Target, a hydratase from Rhodobacterales: MTLNLSSRWTPTHAEFAEFARISGDDNPIHLDDGIYAIGGFPRPVAHGTLIYARLWAMLREERPMARPELHMLVFPNPCYAGEEVRLEVTQEEEGAPVFLRAIRAIDDSELLIGELEVQ

Starting design, a 72-residue minibinder: LRKADLNFLRVISQAMLRAETKPPIVTIPVNDTVNLEDDDDVEDPETITINSILIKKHGPGSTTLVFRIKWR

The site has two parts. The binder's first helix lies against a largely hydrophobic target surface that includes I22, T49, Y52, A53 and W56, while its fifth strand pairs through backbone hydrogen bonds with the target strand from E69 to F75. All structures and outcomes here are computed rather than measured, so real binding may differ. Each mutant is made from the running best, initially the starting design.

Binder E20, in the first helix, only grazes target N27. Is E to A at position 20 predicted to be affinity-enhancing, affinity-reducing or neutral?

Prediction: Neutral. Alanine also just brushes target N27, suggesting that the glutamate contributes little.

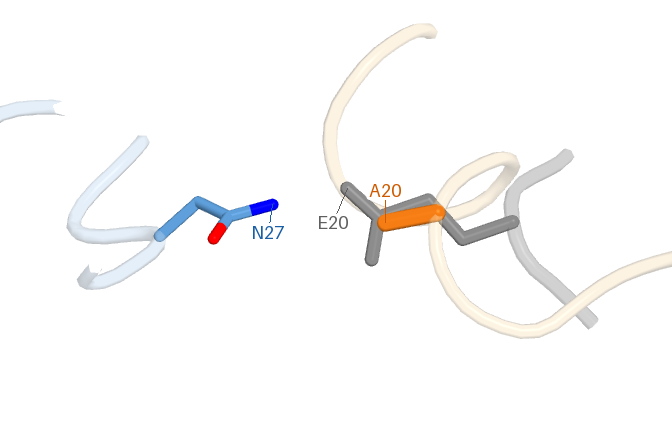
E to A at position 20 near target N27, with the old side chain gray, the new one orange and target residues blue. Dashes in these pictures mark polar contacts in a single prediction; some don't hold up in repeat predictions, and the text doesn't count them.

Consider L to F at position 1, where a loop leucine rests on target A53. Does it raise, lower or preserve modelled binding?

Prediction: Preserves it. The ring reaches target L50 and R54 as well as A53, but the broader contact brings no clear advantage, and leucine stays.

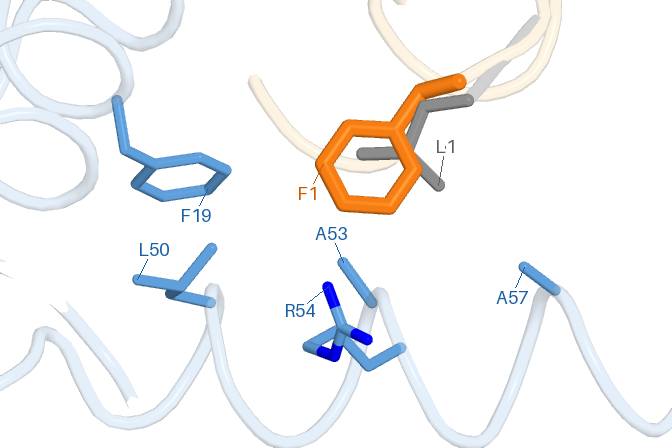
L to F at position 1, with target F19, L50, A53, R54 and A57.

In the helix, binder D5 lies against target W56 and hydrogen-bonds to it. Does D to I at position 5 reduce predicted binding?

Prediction: No, binding holds. Isoleucine keeps the packing without the hydrogen bond, so that bond appears dispensable.

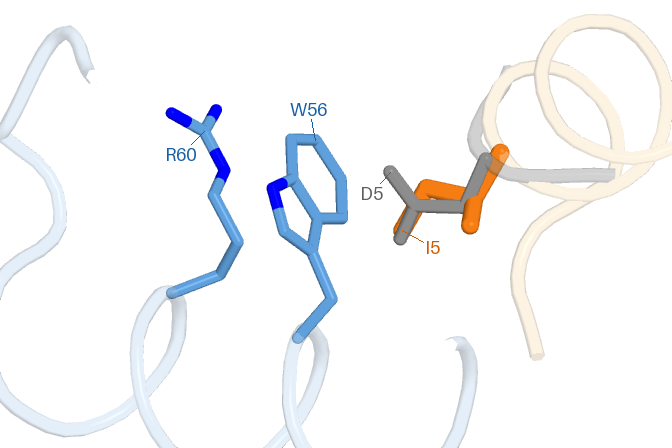
D to I at position 5, with target W56 and R60.

Binder L65 pairs with the backbone of target L73 and nestles against L73 and F75. Would you agree that L to F at position 65 makes a better predicted binder than the running best?

Prediction: Disagree; it binds worse. The backbone bond and the contact with target F75 survive, but packing against L73 goes, and binder I12 loses touch with target T49 and Y52. The ring may be too bulky here, disturbing the helix too.

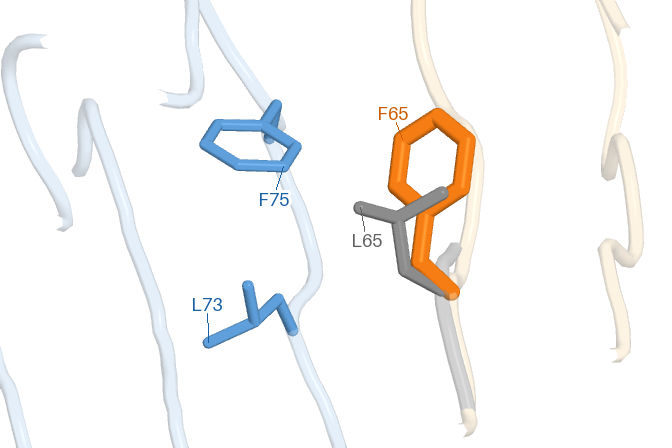
L to F at position 65, with target L73 and F75.

Further along the strand, binder W71 sits against target W56, R67 and P68 and hydrogen-bonds to the P68 backbone. Does W to Q at position 71 bring stronger computed binding?

Prediction: No, binding weakens. Glutamine only skims target R67, and several binder contacts elsewhere are lost. It probably lacks the broad, flat surface needed to cover this patch.

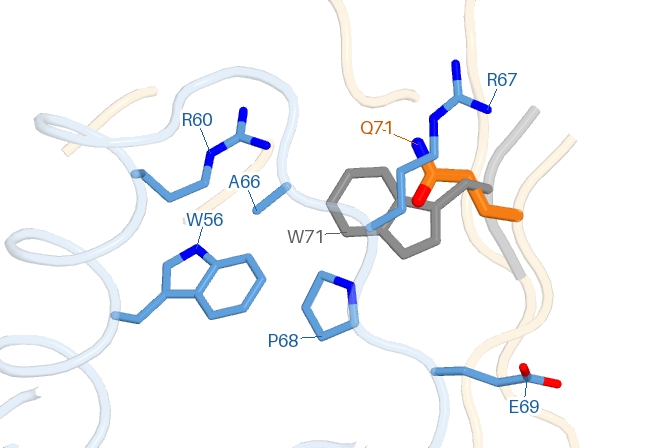
W to Q at position 71, with target residues including W56, R67 and P68.

Binder E20 still makes only faint contact with target N27. How would you classify E to K at position 20: enhancing, reducing or neutral for predicted affinity?

Prediction: Neutral. Lysine settles against target N27, but neither the closer contact nor the reversed charge seems to matter much.

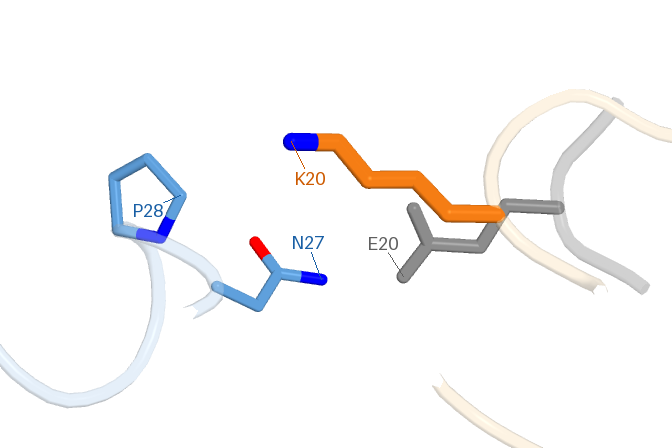
E to K at position 20, with target N27 and P28.

Consider I to T at position 69, where the binder's isoleucine pairs with the backbone of target E69 and leans on target H71. Does it raise, lower or preserve expected binding?

Prediction: Raises it, and this mutant becomes the running best. Threonine keeps both interactions and adds hydrogen bonds to target H71 and the P68 backbone. It is branched like isoleucine, which suits a strand, and its hydroxyl likely helps by satisfying nearby polar groups.

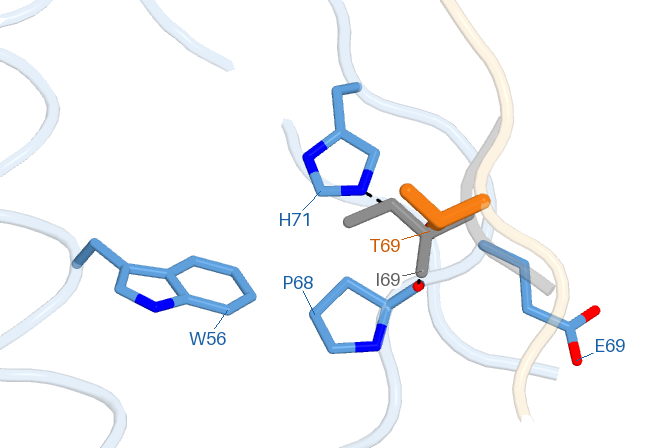
I to T at position 69, with target W56, P68, E69 and H71.

Next door, binder R68 lies against target L70. Does R to K at position 68 reduce modelled binding?

Prediction: No, binding holds. Lysine retains that contact and the positive charge, as befits a conservative replacement.

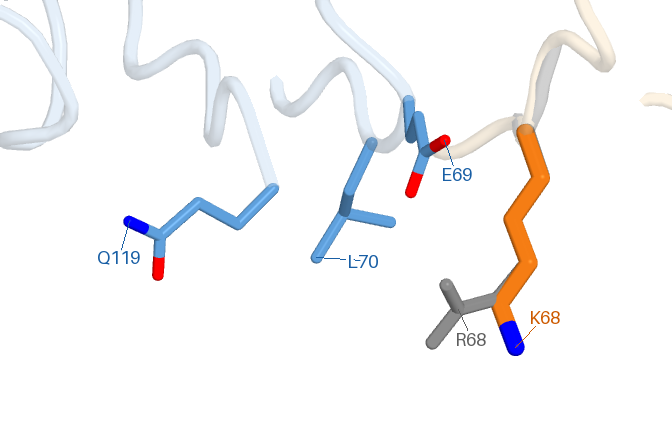
R to K at position 68, with target E69, L70 and Q119.

Binder T21, in the helix, has no lasting contact with the target. The claim is that T to E at position 21 improves predicted binding. Agree or disagree?

Prediction: Disagree; it is about equal. Glutamate finds no steady partner either, which probably explains the indifference.

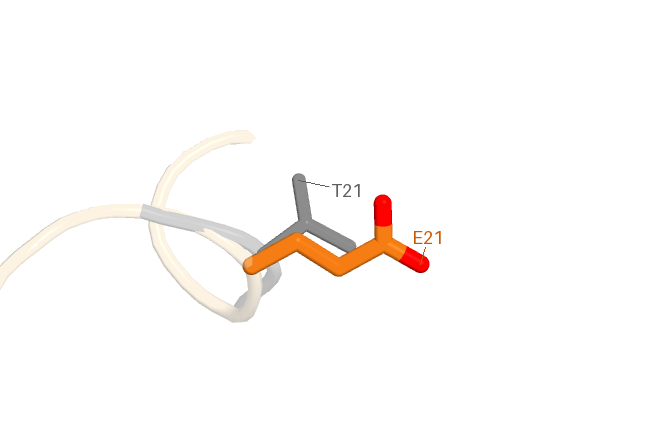
T to E at position 21, with no target residue near enough to draw.

Binder L65 touches target L73 and F75. Does L to Y at position 65 bring stronger computed binding than that of the running best?

Prediction: No, binding weakens. Like phenylalanine, tyrosine keeps its backbone bond but gives up packing against target L73. Binder T63 also loses its backbone bond to target F75. Both results suggest that an aromatic ring fits this space less well than leucine.

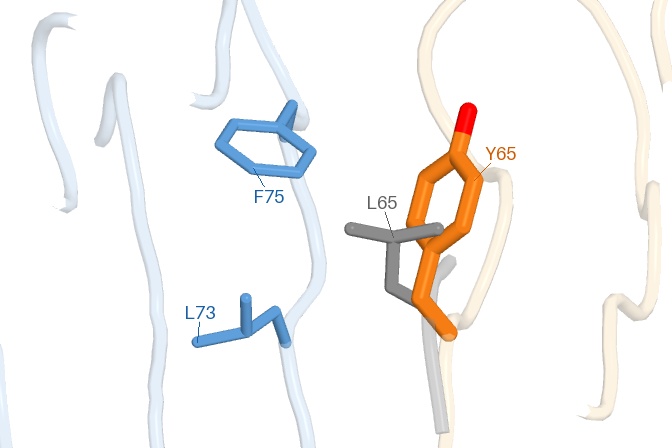
L to Y at position 65, with target L73 and F75.

Binder W71 covers target W56, R67 and P68 and bonds to the P68 backbone. Is W to Y at position 71 expected to be affinity-enhancing, affinity-reducing or neutral?

Prediction: Neutral, so tryptophan stays. Tyrosine loses target W56 but keeps R67, P68 and the hydrogen bond, and adds E69. Set beside glutamine, it suggests that an aromatic ring bearing a hydrogen-bond donor suits this position.

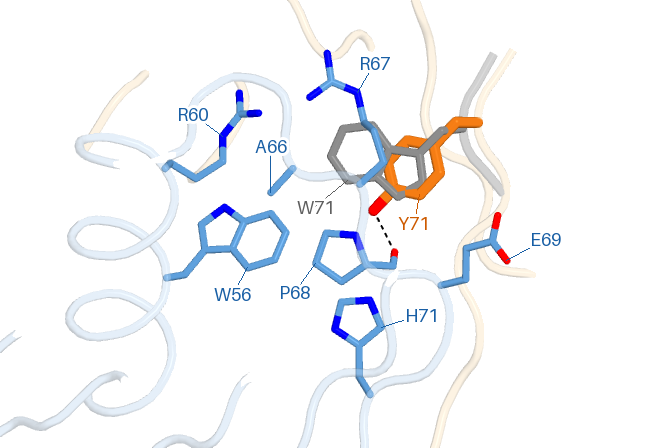
W to Y at position 71, with target residues including W56, R67, P68 and E69.

Consider L to I at position 1, where the binder's leucine now meets target A53 and A57. Does it raise, lower or preserve predicted binding?

Prediction: Preserves it. Isoleucine hardly reaches target A53, while binder I12 regains contact with target Y52. Neither more nor less packing at this terminus seems to count for much.

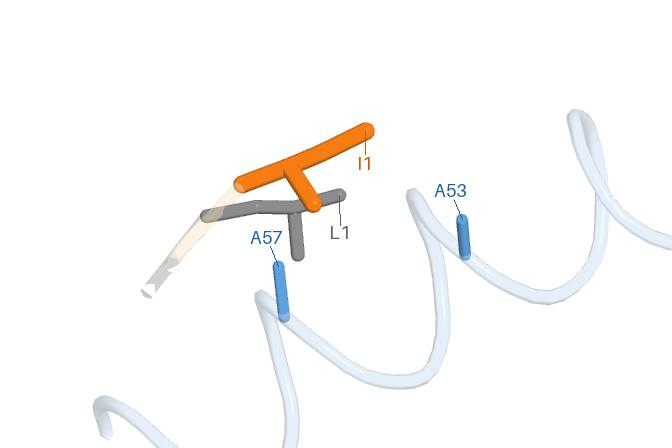
L to I at position 1, with target A53 and A57.

Binder R68 rests on target L70. Does R to V at position 68 reduce computed binding?

Prediction: No, binding holds. Valine makes only glancing contact with target E69 and L70, so a long, positive side chain appears unnecessary.

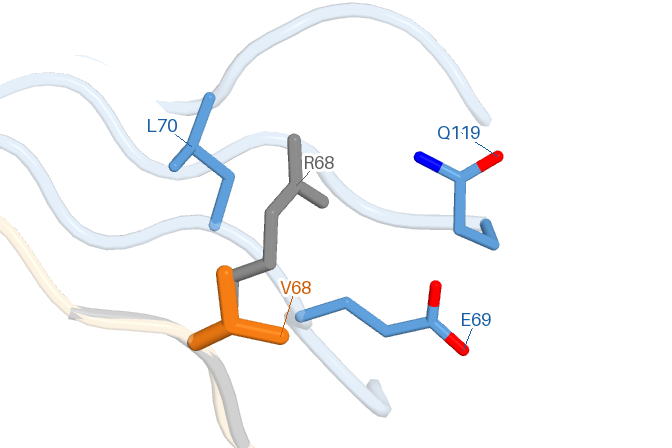
R to V at position 68, with target E69, L70 and Q119.

Binder T63 pairs backbone to backbone with target F75. Would you agree that T to L at position 63 gives a better predicted binder?

Prediction: Disagree; it is about equal. Leucine keeps the bond and adds packing against target F75. The backbone may matter more here than the side chain.

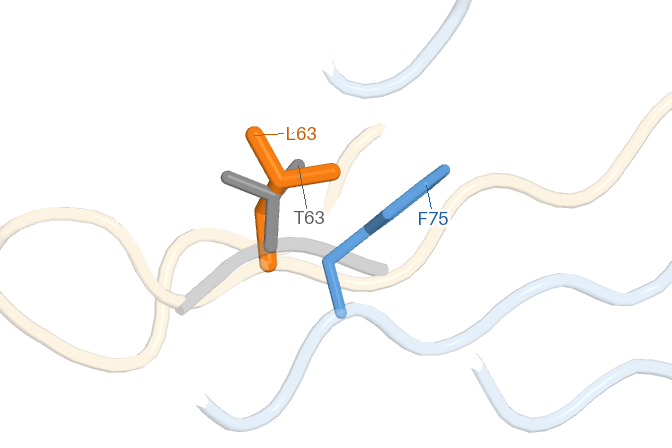
T to L at position 63, with target F75.

Binder D40 sits in a loop, without any persistent target contact. Does D to P at position 40 bring stronger modelled binding?

Prediction: Yes, stronger binding results, and the replacement joins T69 in the running best. Proline makes no steady contact either, so contacts do not explain the gain. It might stiffen the loop in a favorable shape.

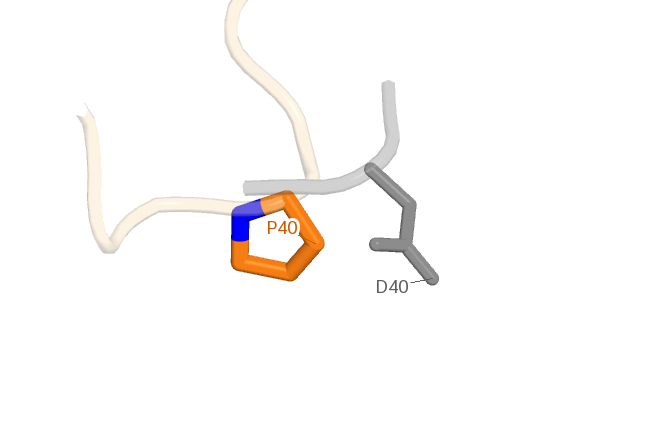
D to P at position 40, with no target residue near enough to draw.

In the helix, binder L9 now presses against target T49, Y52 and A53. Would you classify L to M at position 9 as enhancing, reducing or neutral for predicted affinity?

Prediction: Affinity-enhancing, and the replacement is carried forward. Methionine holds those contacts and also reaches target F19 and W56, while binder F8 gains target H71. The longer, more flexible side chain probably fills this hydrophobic pocket more fully.

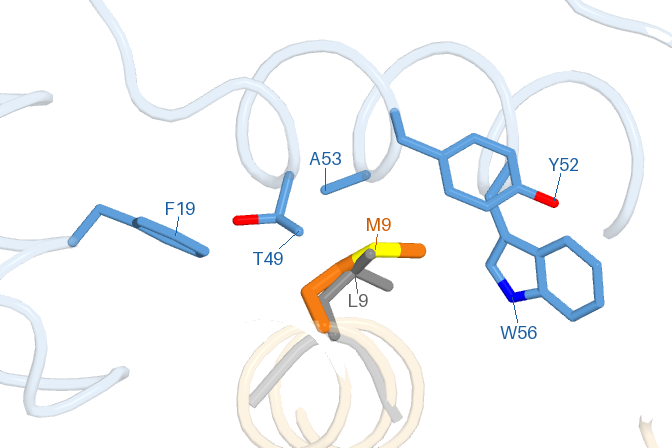
L to M at position 9, with target F19, T49, Y52, A53 and W56.

Consider L to T at position 36, where a loop leucine just brushes target R60. Does it raise, lower or preserve expected binding?

Prediction: Preserves it. Threonine's contact is equally faint, which may be why the added polarity makes little difference.

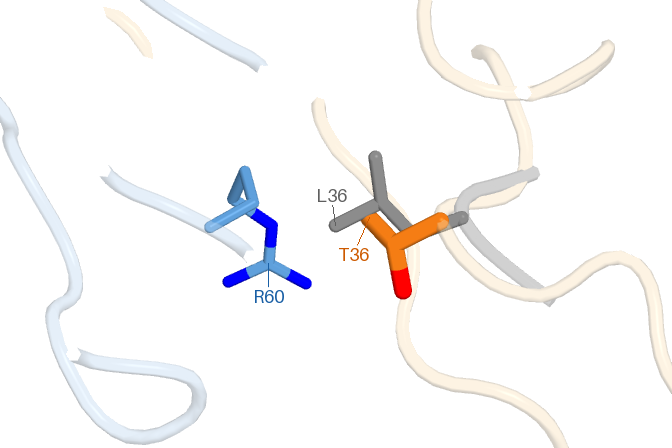
L to T at position 36, with target R60.

Binder S62, on the pairing strand, hydrogen-bonds to the backbone of target F75. Does S to D at position 62 reduce predicted binding?

Prediction: No, binding holds, and serine stays. Aspartate loses the bond and only grazes target V74, F75 and P76, suggesting that this bond adds little.

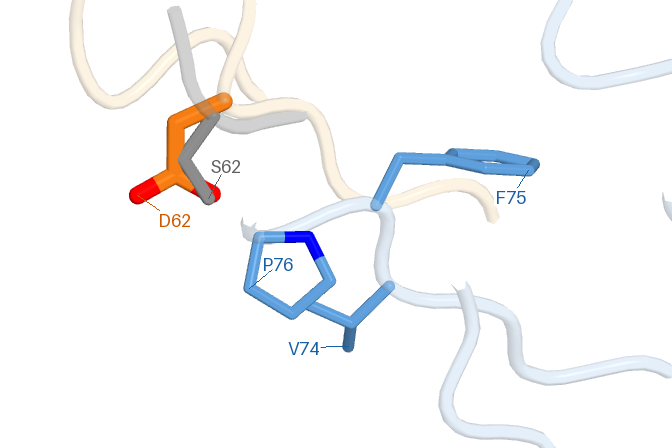
S to D at position 62, with target V74, F75 and P76.

The best design overall carries I to T at position 69, D to P at position 40 and L to M at position 9. It has a confidently modelled interface and is predicted to bind far better than the start.

Final design: LRKADLNFMRVISQAMLRAETKPPIVTIPVNDTVNLEDDPDVEDPETITINSILIKKHGPGSTTLVFRTKWR

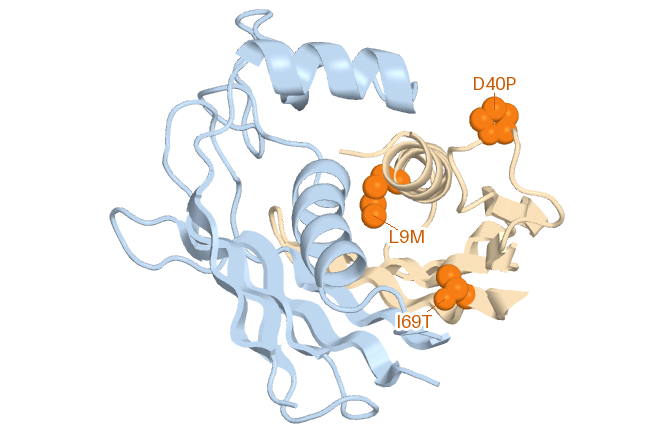
The final complex, with the target pale blue, the binder pale orange and the side chains that differ from the start as orange spheres.

For this target, the predictions favor a helix covering the hydrophobic surface and a strand whose backbone, at binder positions 63, 65, 67 and 69, pairs with target F75, L73, H71 and E69. On the binder, they favor flexible, hydrophobic methionine at 9, leucine at 65, hydrogen-bonding threonine at 69 and an aromatic donor, tryptophan or tyrosine, at 71. Away from the interface, they prefer proline at 40.

Binder positions 1, 5, 20, 21, 36, 62, 63 and 68 tolerate the replacements tried, and extra contacts there bring no clear predicted gain. The choices to avoid are an aromatic ring at 65 and trading the ring at 71 for a smaller polar side chain such as glutamine, both of which are expected to weaken binding.